The binder covers a largely helical surface of an Immunity protein 30 domain-containing protein from Treponema, where exposed leucines and aromatic rings lie among charged and polar side chains. The structures and every effect on binding described here come from computation, not experiment.

Target: MNELIKKYIELLFSEGNKNKRDIIINLGLLIEKNTDKENPTDYVQLLPSDLLVVNLSEEEKNYILDELIYFLSKGRNYYDSVIWAIGKSYDEKFIEKALETVIHEKLYVYKDVLQQINFVVDIIKSEKIDELLSTINLMLKFG

Starting binder, an 88-residue miniprotein: MYLRRSGPARRVSDEEFEELVRAFMEEPSWEKLARILDALGLEVNPRSYDDLIADVREAFGVSGSVDYEEMKRLVAEYLRELWREKRR

Backbone model:
């Protein structure tokens, strides 16, 4: 495991770190840089220079994504940033896990979360994602 | 335009705005971009980066891959154009 990645994850979960949004955004940009795709959103790297040279293995990328899912589930705020970062994987599995977490933790009550969900689902489509969106819409109707 | 208005812009001078763009060009970061968007009176959230790139691509007719330095330059040019339009 790259030591810089371990440090970023440590800072993400540190109670004293006030810069968690920056950490989450940088992790999302790092995921995007290291995703094998022909995606036009991969044109500008806003990464700090020390992260720009980092190449993630698939296992390191999945580790970061699992930690972001866990962070989302723990009610630590920054929900829209975390959902955005997970979306940069372009990975149906992780996007589904993010939506499941939004449902279970009732994060759909936040307007910025709903806005970010709409962006993420425009990137990738699946039958399961459609089912999860339908569930969210039903929850909004009854809530 | 994909970027969204947020309300009254932070008051900055022309010189301060150019300094923000130059710092961004030297070493891009989310924090520097957020300050520029805030000065322009534009919404700052994670989607703002994607919306900015979409606006830049539309403004300059970019349909394929562009290398890092070229896209960075186009972003800076676009941000300066938005500043000029804001000043009218």
């Amino acid at each position: 495991m790259n030591e810089l990645i371990k440090k970023y994850i440590e800072l993400l979960f540190s109670e004293g770190n006030k810069n968690k949004r920056d950490i989450i955004i940088n992790l999302g940009l790092l995921i995007e840089k290291n995703t094998d795709k022909e995606n036009p959103t991969d044109y500008v790297q806003l990464l700090p220079s020390d992260l720009l040279v980092v190449n993630l293995s698939e296992e390191e990328k999945n580790y970061i994504l699992d930690e972001l899912i866990y962070f989302l589930s723990k009610g630590r705020n920054y929900y829209d940033s975390v959902i955005w970062a997970i979306g940069k994987s372009y990975d149906e599995k992780f996007i589904e896990k993010a939506l499941e977490t939004v449902i279970h933790e009732k994060l759909y009550v936040y307007k910025d979360v709903l806005q970010q969900i709409n962006f993420v689902v425009d990137i990738i489509k699946s039958e399961k994602i459609d089912e999860l969106l339908s569930t969210i819409n039903l929850m909004l109707k009854f809530g | 335009m994909y970027l969204r208005r947020s309300g009254p812009a932070r008051r900055v001078s022309d010189e301060e705005f150019e300094e923000l763009v130059r710092a961004f060009m030297e070493e891009p970061s989310w924090e520097k971009l957020a300050r520029i968007l805030d000065a322009l009176g534009l919404e700052v959230n994670p989607r703002s980066y994607d919306d900015l790139i979409a606006d830049v691509r539309e403004a300059f007719g970019v349909s394929g891959s562009v290398d890092y330095e070229e896209m960075k330059r186009l972003v800076a040019e676009y941000l300066r154009e938005l500043w000029r339009e804001k000043r009218r």

Each round changes the working design, the best binder so far, and is judged against it.

## Round 1

Q: The binder's loop residue Pro46 rests on target Ile25, Asp80, Ser81 and Trp84. Its Asp50 hydrogen-bonds to Trp84 and forms a salt bridge with target Lys88. Is P46W with D50L an upgrade?

A: No, a large predicted downgrade, with no reliable binding arrangement. Tryptophan may crowd the site and leucine cannot form those polar bonds, but their effects are not separated.

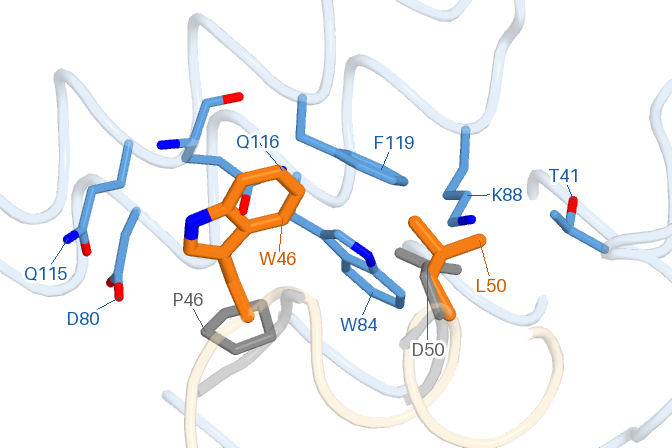
P46W and D50L overlaid on the earlier pose near target Asp80, Trp84 and Lys88, with old side chains gray, new ones orange and target residues blue. Each close-up shows one of several predicted models, with close polar atoms joined by dashes; the discussion ignores those that don't recur across predictions.

## Round 2

Q: Binder Glu27 hydrogen-bonds to target Ser49, Leu33 grazes target Leu46, and Asp67 has no lasting contact. Do E27L, L33A and D67M improve binding?

A: No, predicted binding is far worse, and the binder cannot be placed reliably. The lost hydrogen bond or a loosened binder core could contribute.

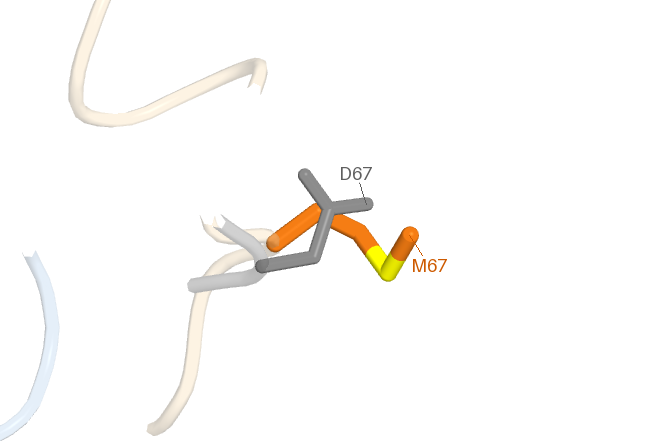
D67M overlaid on the earlier pose, with no target residue near enough to show.

## Round 3

Q: Arg47, in the binder's third helix, lies against target Phe119. Can R47L be regarded as beneficial?

A: No, it is predicted to be inconsequential and is not kept. Leucine touches target Phe119 and Gln116, while binder Arg57 gains a salt bridge with target Asp42. This position apparently needs no positive charge.

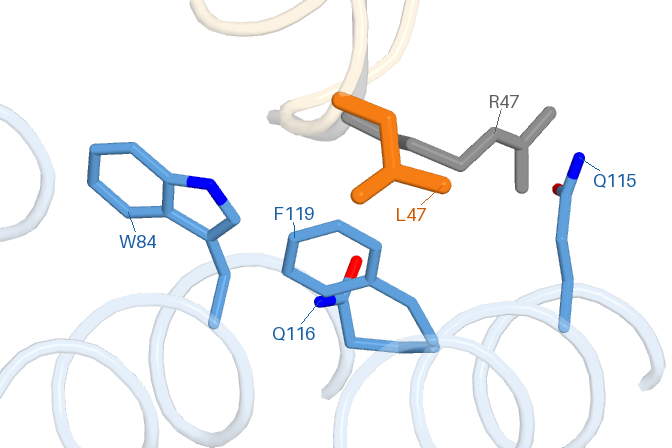
R47L beside target Gln116 and Phe119.

## Round 4

Q: Binder Asp50 bonds with target Trp84 and Lys88 and touches Phe119. Please excuse the basic question, but what does D50V alone do to affinity?

A: It sharply reduces predicted affinity, leaving no dependable pose. Valine can neither accept a hydrogen bond with its side chain nor pair with lysine, so the acidic group probably anchors this region.

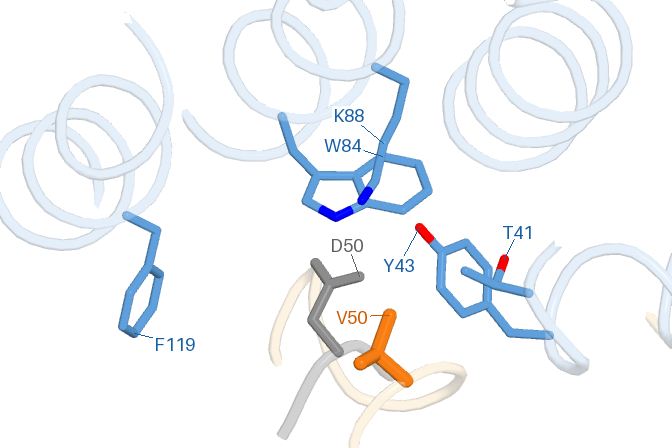
D50V with target Trp84, Lys88 and Phe119.

## Round 5

Q: Binder Pro46 nestles against target Ile25, Asp80, Ser81 and Trp84, its backbone hydrogen-bonding to Trp84. What happens to binding with P46R?

A: It likely falls steeply, and no convincing complex emerges. Even with target Asp80 nearby, a long, positive side chain seems a poor substitute for a compact ring that also stiffens the loop.

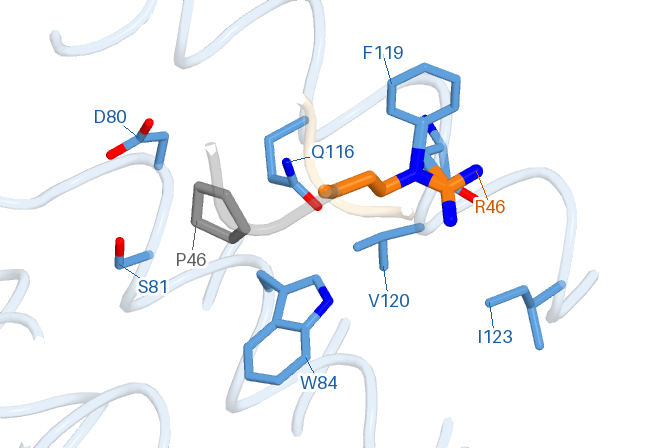
P46R near target Asp80, Ser81 and Trp84.

## Round 6

Q: Tyr68, in the binder's fourth helix, leans on target Gln45 and hydrogen-bonds to its backbone. Does the Y68Q variant outperform the working design?

A: Yes, it does in the prediction, and it is kept. Glutamine bonds to the backbone of target Leu47 and touches Leu52. The binder shifts: its Trp30 and Glu31 gain backbone hydrogen bonds to target Asp22, while its Tyr49 loses a bond to target Val44. The benefit may come from this reseating more than from glutamine itself.

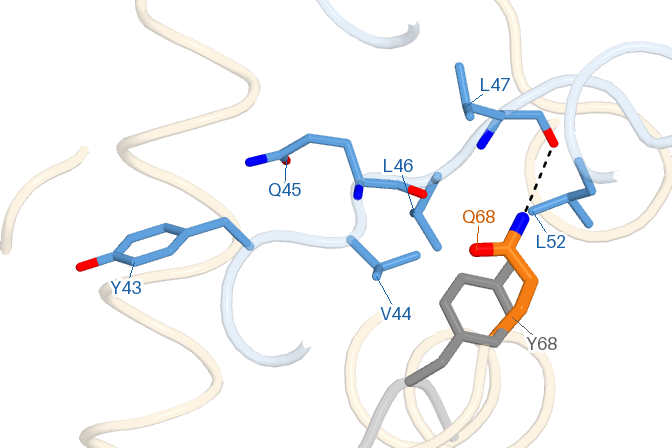
Y68Q beside target Gln45, Leu47 and Leu52.

## Round 7

Q: Binder Asp50 still bonds with target Trp84 and Lys88, though it lies near the like-charged Glu32. Binder Met71 only brushes target Leu46. Is D50K with M71N an upgrade?

A: No, a severe predicted downgrade without a credible pose. Lysine facing Lys88 plausibly turns attraction into repulsion, although M71N may share the blame.

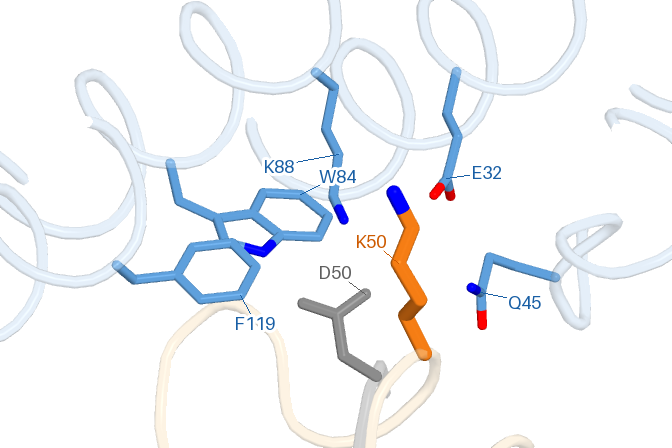
D50K overlaid on the earlier pose near target Glu32, Trp84 and Lys88.

## Round 8

Q: In the binder's second helix, Trp30 covers target Arg21, Asp22 and Ile25, and Glu31 puts its negative charge near Asp22. Binder Arg47 touches target Phe119. Do W30F, E31S and R47Q improve binding?

A: Yes, predicted binding improves, and all three carry forward. Phe30 retains the contacts with Arg21 and Ile25, Gln47 stays on Phe119, and Ser31 hydrogen-bonds to Asp22 through both backbone and side chain. Trading repulsion for a hydrogen bond is a plausible reason, but no change is tested alone.

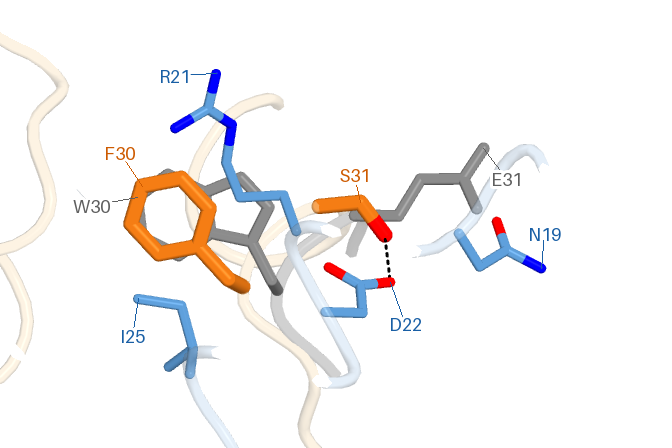
W30F and E31S against target Arg21, Asp22 and Ile25.

## Round 9

Q: The binder's loop residue Ser29 hardly reaches target Asp22, and Ile53 in its third helix touches target Tyr43. Can S29Q with I53A be regarded as beneficial?

A: Yes, the pair is predicted to be beneficial and is kept. Gln29 lies against Asp22 and hydrogen-bonds to target Asn26, Ala53 still meets Tyr43, and binder Phe30 gains a backbone bond to Asp22. Glutamine's longer reach may help, as may the room alanine leaves.

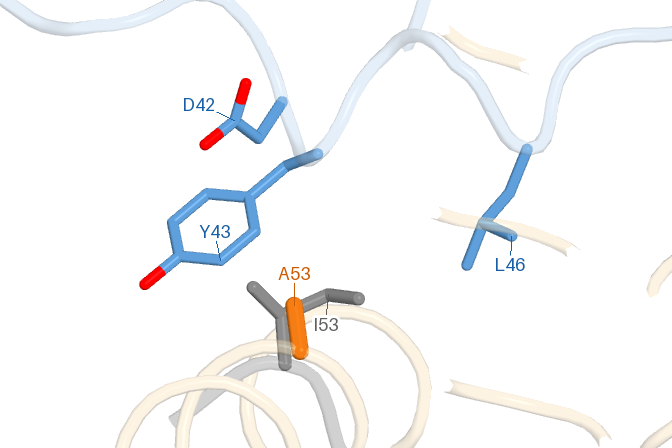
I53A beside target Asp42, Tyr43 and Leu46.

## Round 10

Q: Binder Tyr49 sits on target Ile25, Leu29 and Leu46, while binder Gln68 contacts target Gln45 and Leu52. What do Y49W and Q68Y do to affinity?

A: They leave predicted affinity about where it was and are not kept. Trp49 additionally reaches target Tyr43, and Tyr68 touches Leu46 and bonds to the Leu47 backbone. The larger rings seem to fit without adding anything overall.

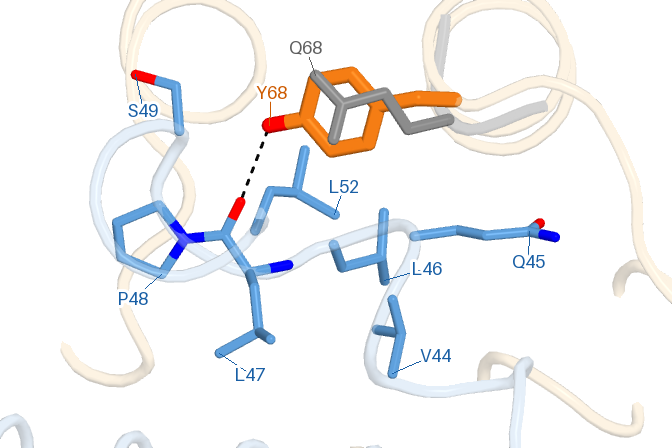
Q68Y along target Gln45, Leu46, Leu47 and Leu52.

## Round 11

Q: Binder Ser31 hydrogen-bonds to target Asp22 through backbone and side chain. What happens to binding with S31Q?

A: It likely goes down, so serine stays. Glutamine keeps the backbone bond but its side chain merely touches Asp22, and binder Gln29 loses its bond to target Asn26. A short hydroxyl appears better placed here than a long amide.

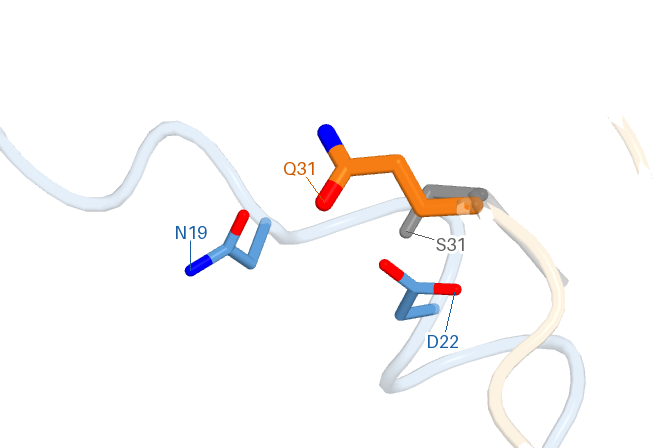
S31Q near target Asn19 and Asp22.

## Round 12

Q: Binder Asp50 holds target Trp84 and Lys88 while lying close to Glu32. Is it correct that the D50E variant outperforms the working design?

A: Correct, it is predicted to bind better and is kept. Glutamate preserves both bonds, adds packing and a hydrogen bond with target Tyr43, and no longer crowds Glu32. Elsewhere, binder Gln68 bonds to target Ser49 and binder Val75 meets target Leu46. The extra carbon probably positions the same charge more favorably.

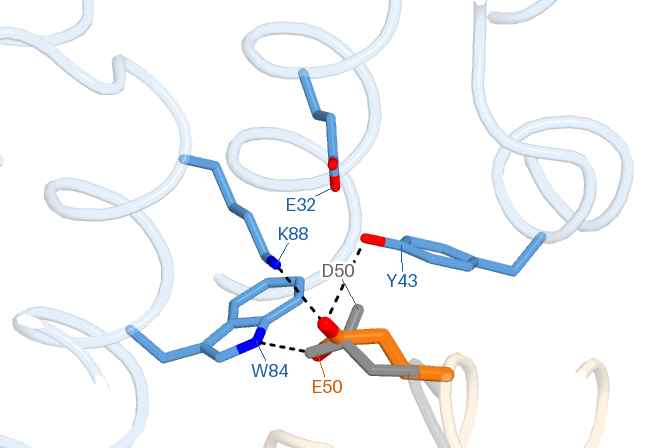
D50E among target Glu32, Tyr43, Trp84 and Lys88.

## Round 13

Q: Binder Arg35 makes no lasting contact, whereas Gln68 hydrogen-bonds to target Gln45, Leu47 and Ser49 and touches Leu52. Is R35A with Q68A an upgrade?

A: No, more of a predicted sidegrade, and it is set aside. Ala35 stays clear of the target, and Ala68 keeps only its backbone bond and packing with Gln45. Glutamine's side-chain bonds therefore look dispensable.

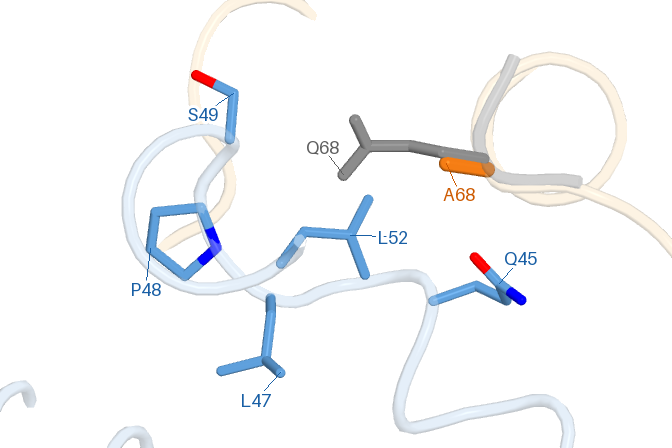
Q68A near target Gln45, Leu47 and Ser49.

## Round 14

Q: Binder Pro46 rests on target Asp80, Ser81 and Trp84, and binder Asp67 skims target Gln45. Do P46F and D67F improve binding?

A: No, they make predicted binding much worse. Phe67 still only skims Gln45, and Phe46 adds contact with target Ile25. However, binder Glu50 loses its bond to Trp84, and binder Gln47 lets go of target Gln116 and Phe119. Bulk at position 46 may displace these neighbors, though D67F cannot be excluded.

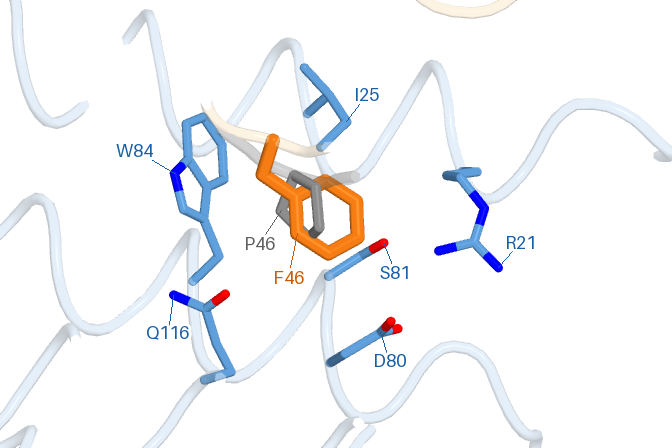
P46F among target Ile25, Asp80, Ser81 and Trp84.

## Round 15

Q: Binder Gln29 bonds to target Asn26, Tyr49 covers target Ile25, Leu29 and Leu46, and Gln68 bonds to target Gln45, Leu47 and Ser49. Can Q29S, Y49W and Q68Y be regarded as beneficial?

A: No, they are predicted to be strongly detrimental. Ser29 loses the Asn26 bond, the two rings make the same contacts as in round 10, and binder Met71 leaves target Gln45 and Leu46. The aromatic pair was neutral earlier, which casts suspicion on Q29S, but the working design has since gained Glu50, so the comparison is imperfect.

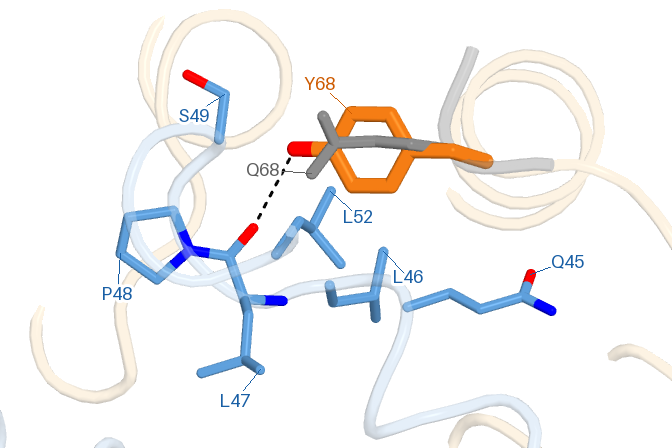
Q68Y beside target Gln45, Leu46, Leu47 and Ser49.

## Round 16

Q: Ser6, in a loop near the binder's N-terminus, has no lasting target contact. What does S6A do to affinity?

A: It leaves predicted affinity essentially alone and is not kept. Alanine makes no contact either, presumably because this position lies outside the interface.

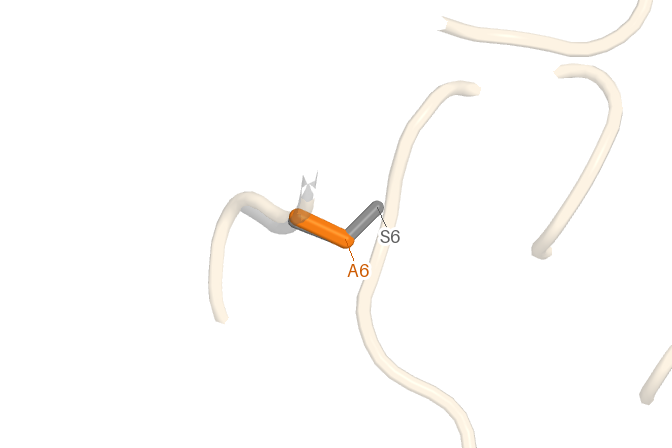
S6A, with no target residue close enough to appear.

## What the target wants

The best design is that of round 12, carrying S29Q, W30F, E31S, R47Q, D50E, I53A and Y68Q. It is predicted to bind far better than the start, with a confidently modelled interface.

Final binder: MYLRRSGPARRVSDEEFEELVRAFMEEPQFSKLARILDALGLEVNPQSYEDLAADVREAFGVSGSVDQEEMKRLVAEYLRELWREKRR

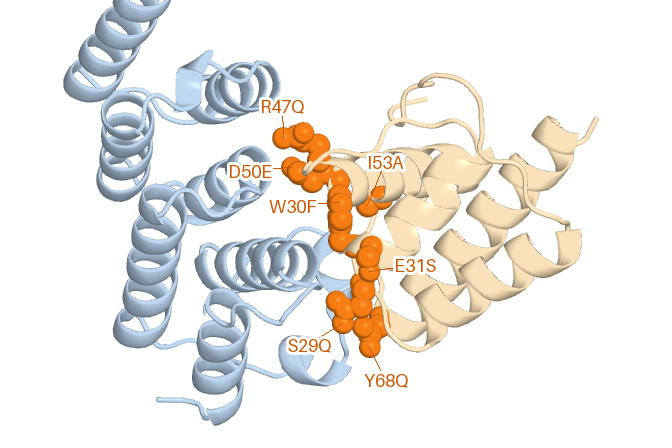
The final complex, with the target pale blue, the binder pale orange and side chains that differ from the start as orange spheres.

The predictions favor an acid at binder position 50, preferably glutamate, to engage target Tyr43, Trp84 and Lys88. They favor proline at 46 against target Asp80, Ser81 and Trp84, and serine at 31 facing target Asp22. Binder Gln29 reaching target Asn26, Phe30 on target Arg21 and Ile25, and a small residue at 53 belong to favored combinations, though their individual shares are unknown.

An aromatic ring at binder position 49 covers target Ile25, Leu29 and Leu46, with binder Pro28, Met71 and Val75 also gathering around Leu46. Positions 47 and 68 appear more forgiving, and both end as glutamine.

The predictions argue against hydrophobic or positive residues at 50, bulky replacements for Pro46, and long side chains at 31. Extra hydrophobic contact is not enough in these models, especially when it costs a well-placed polar bond.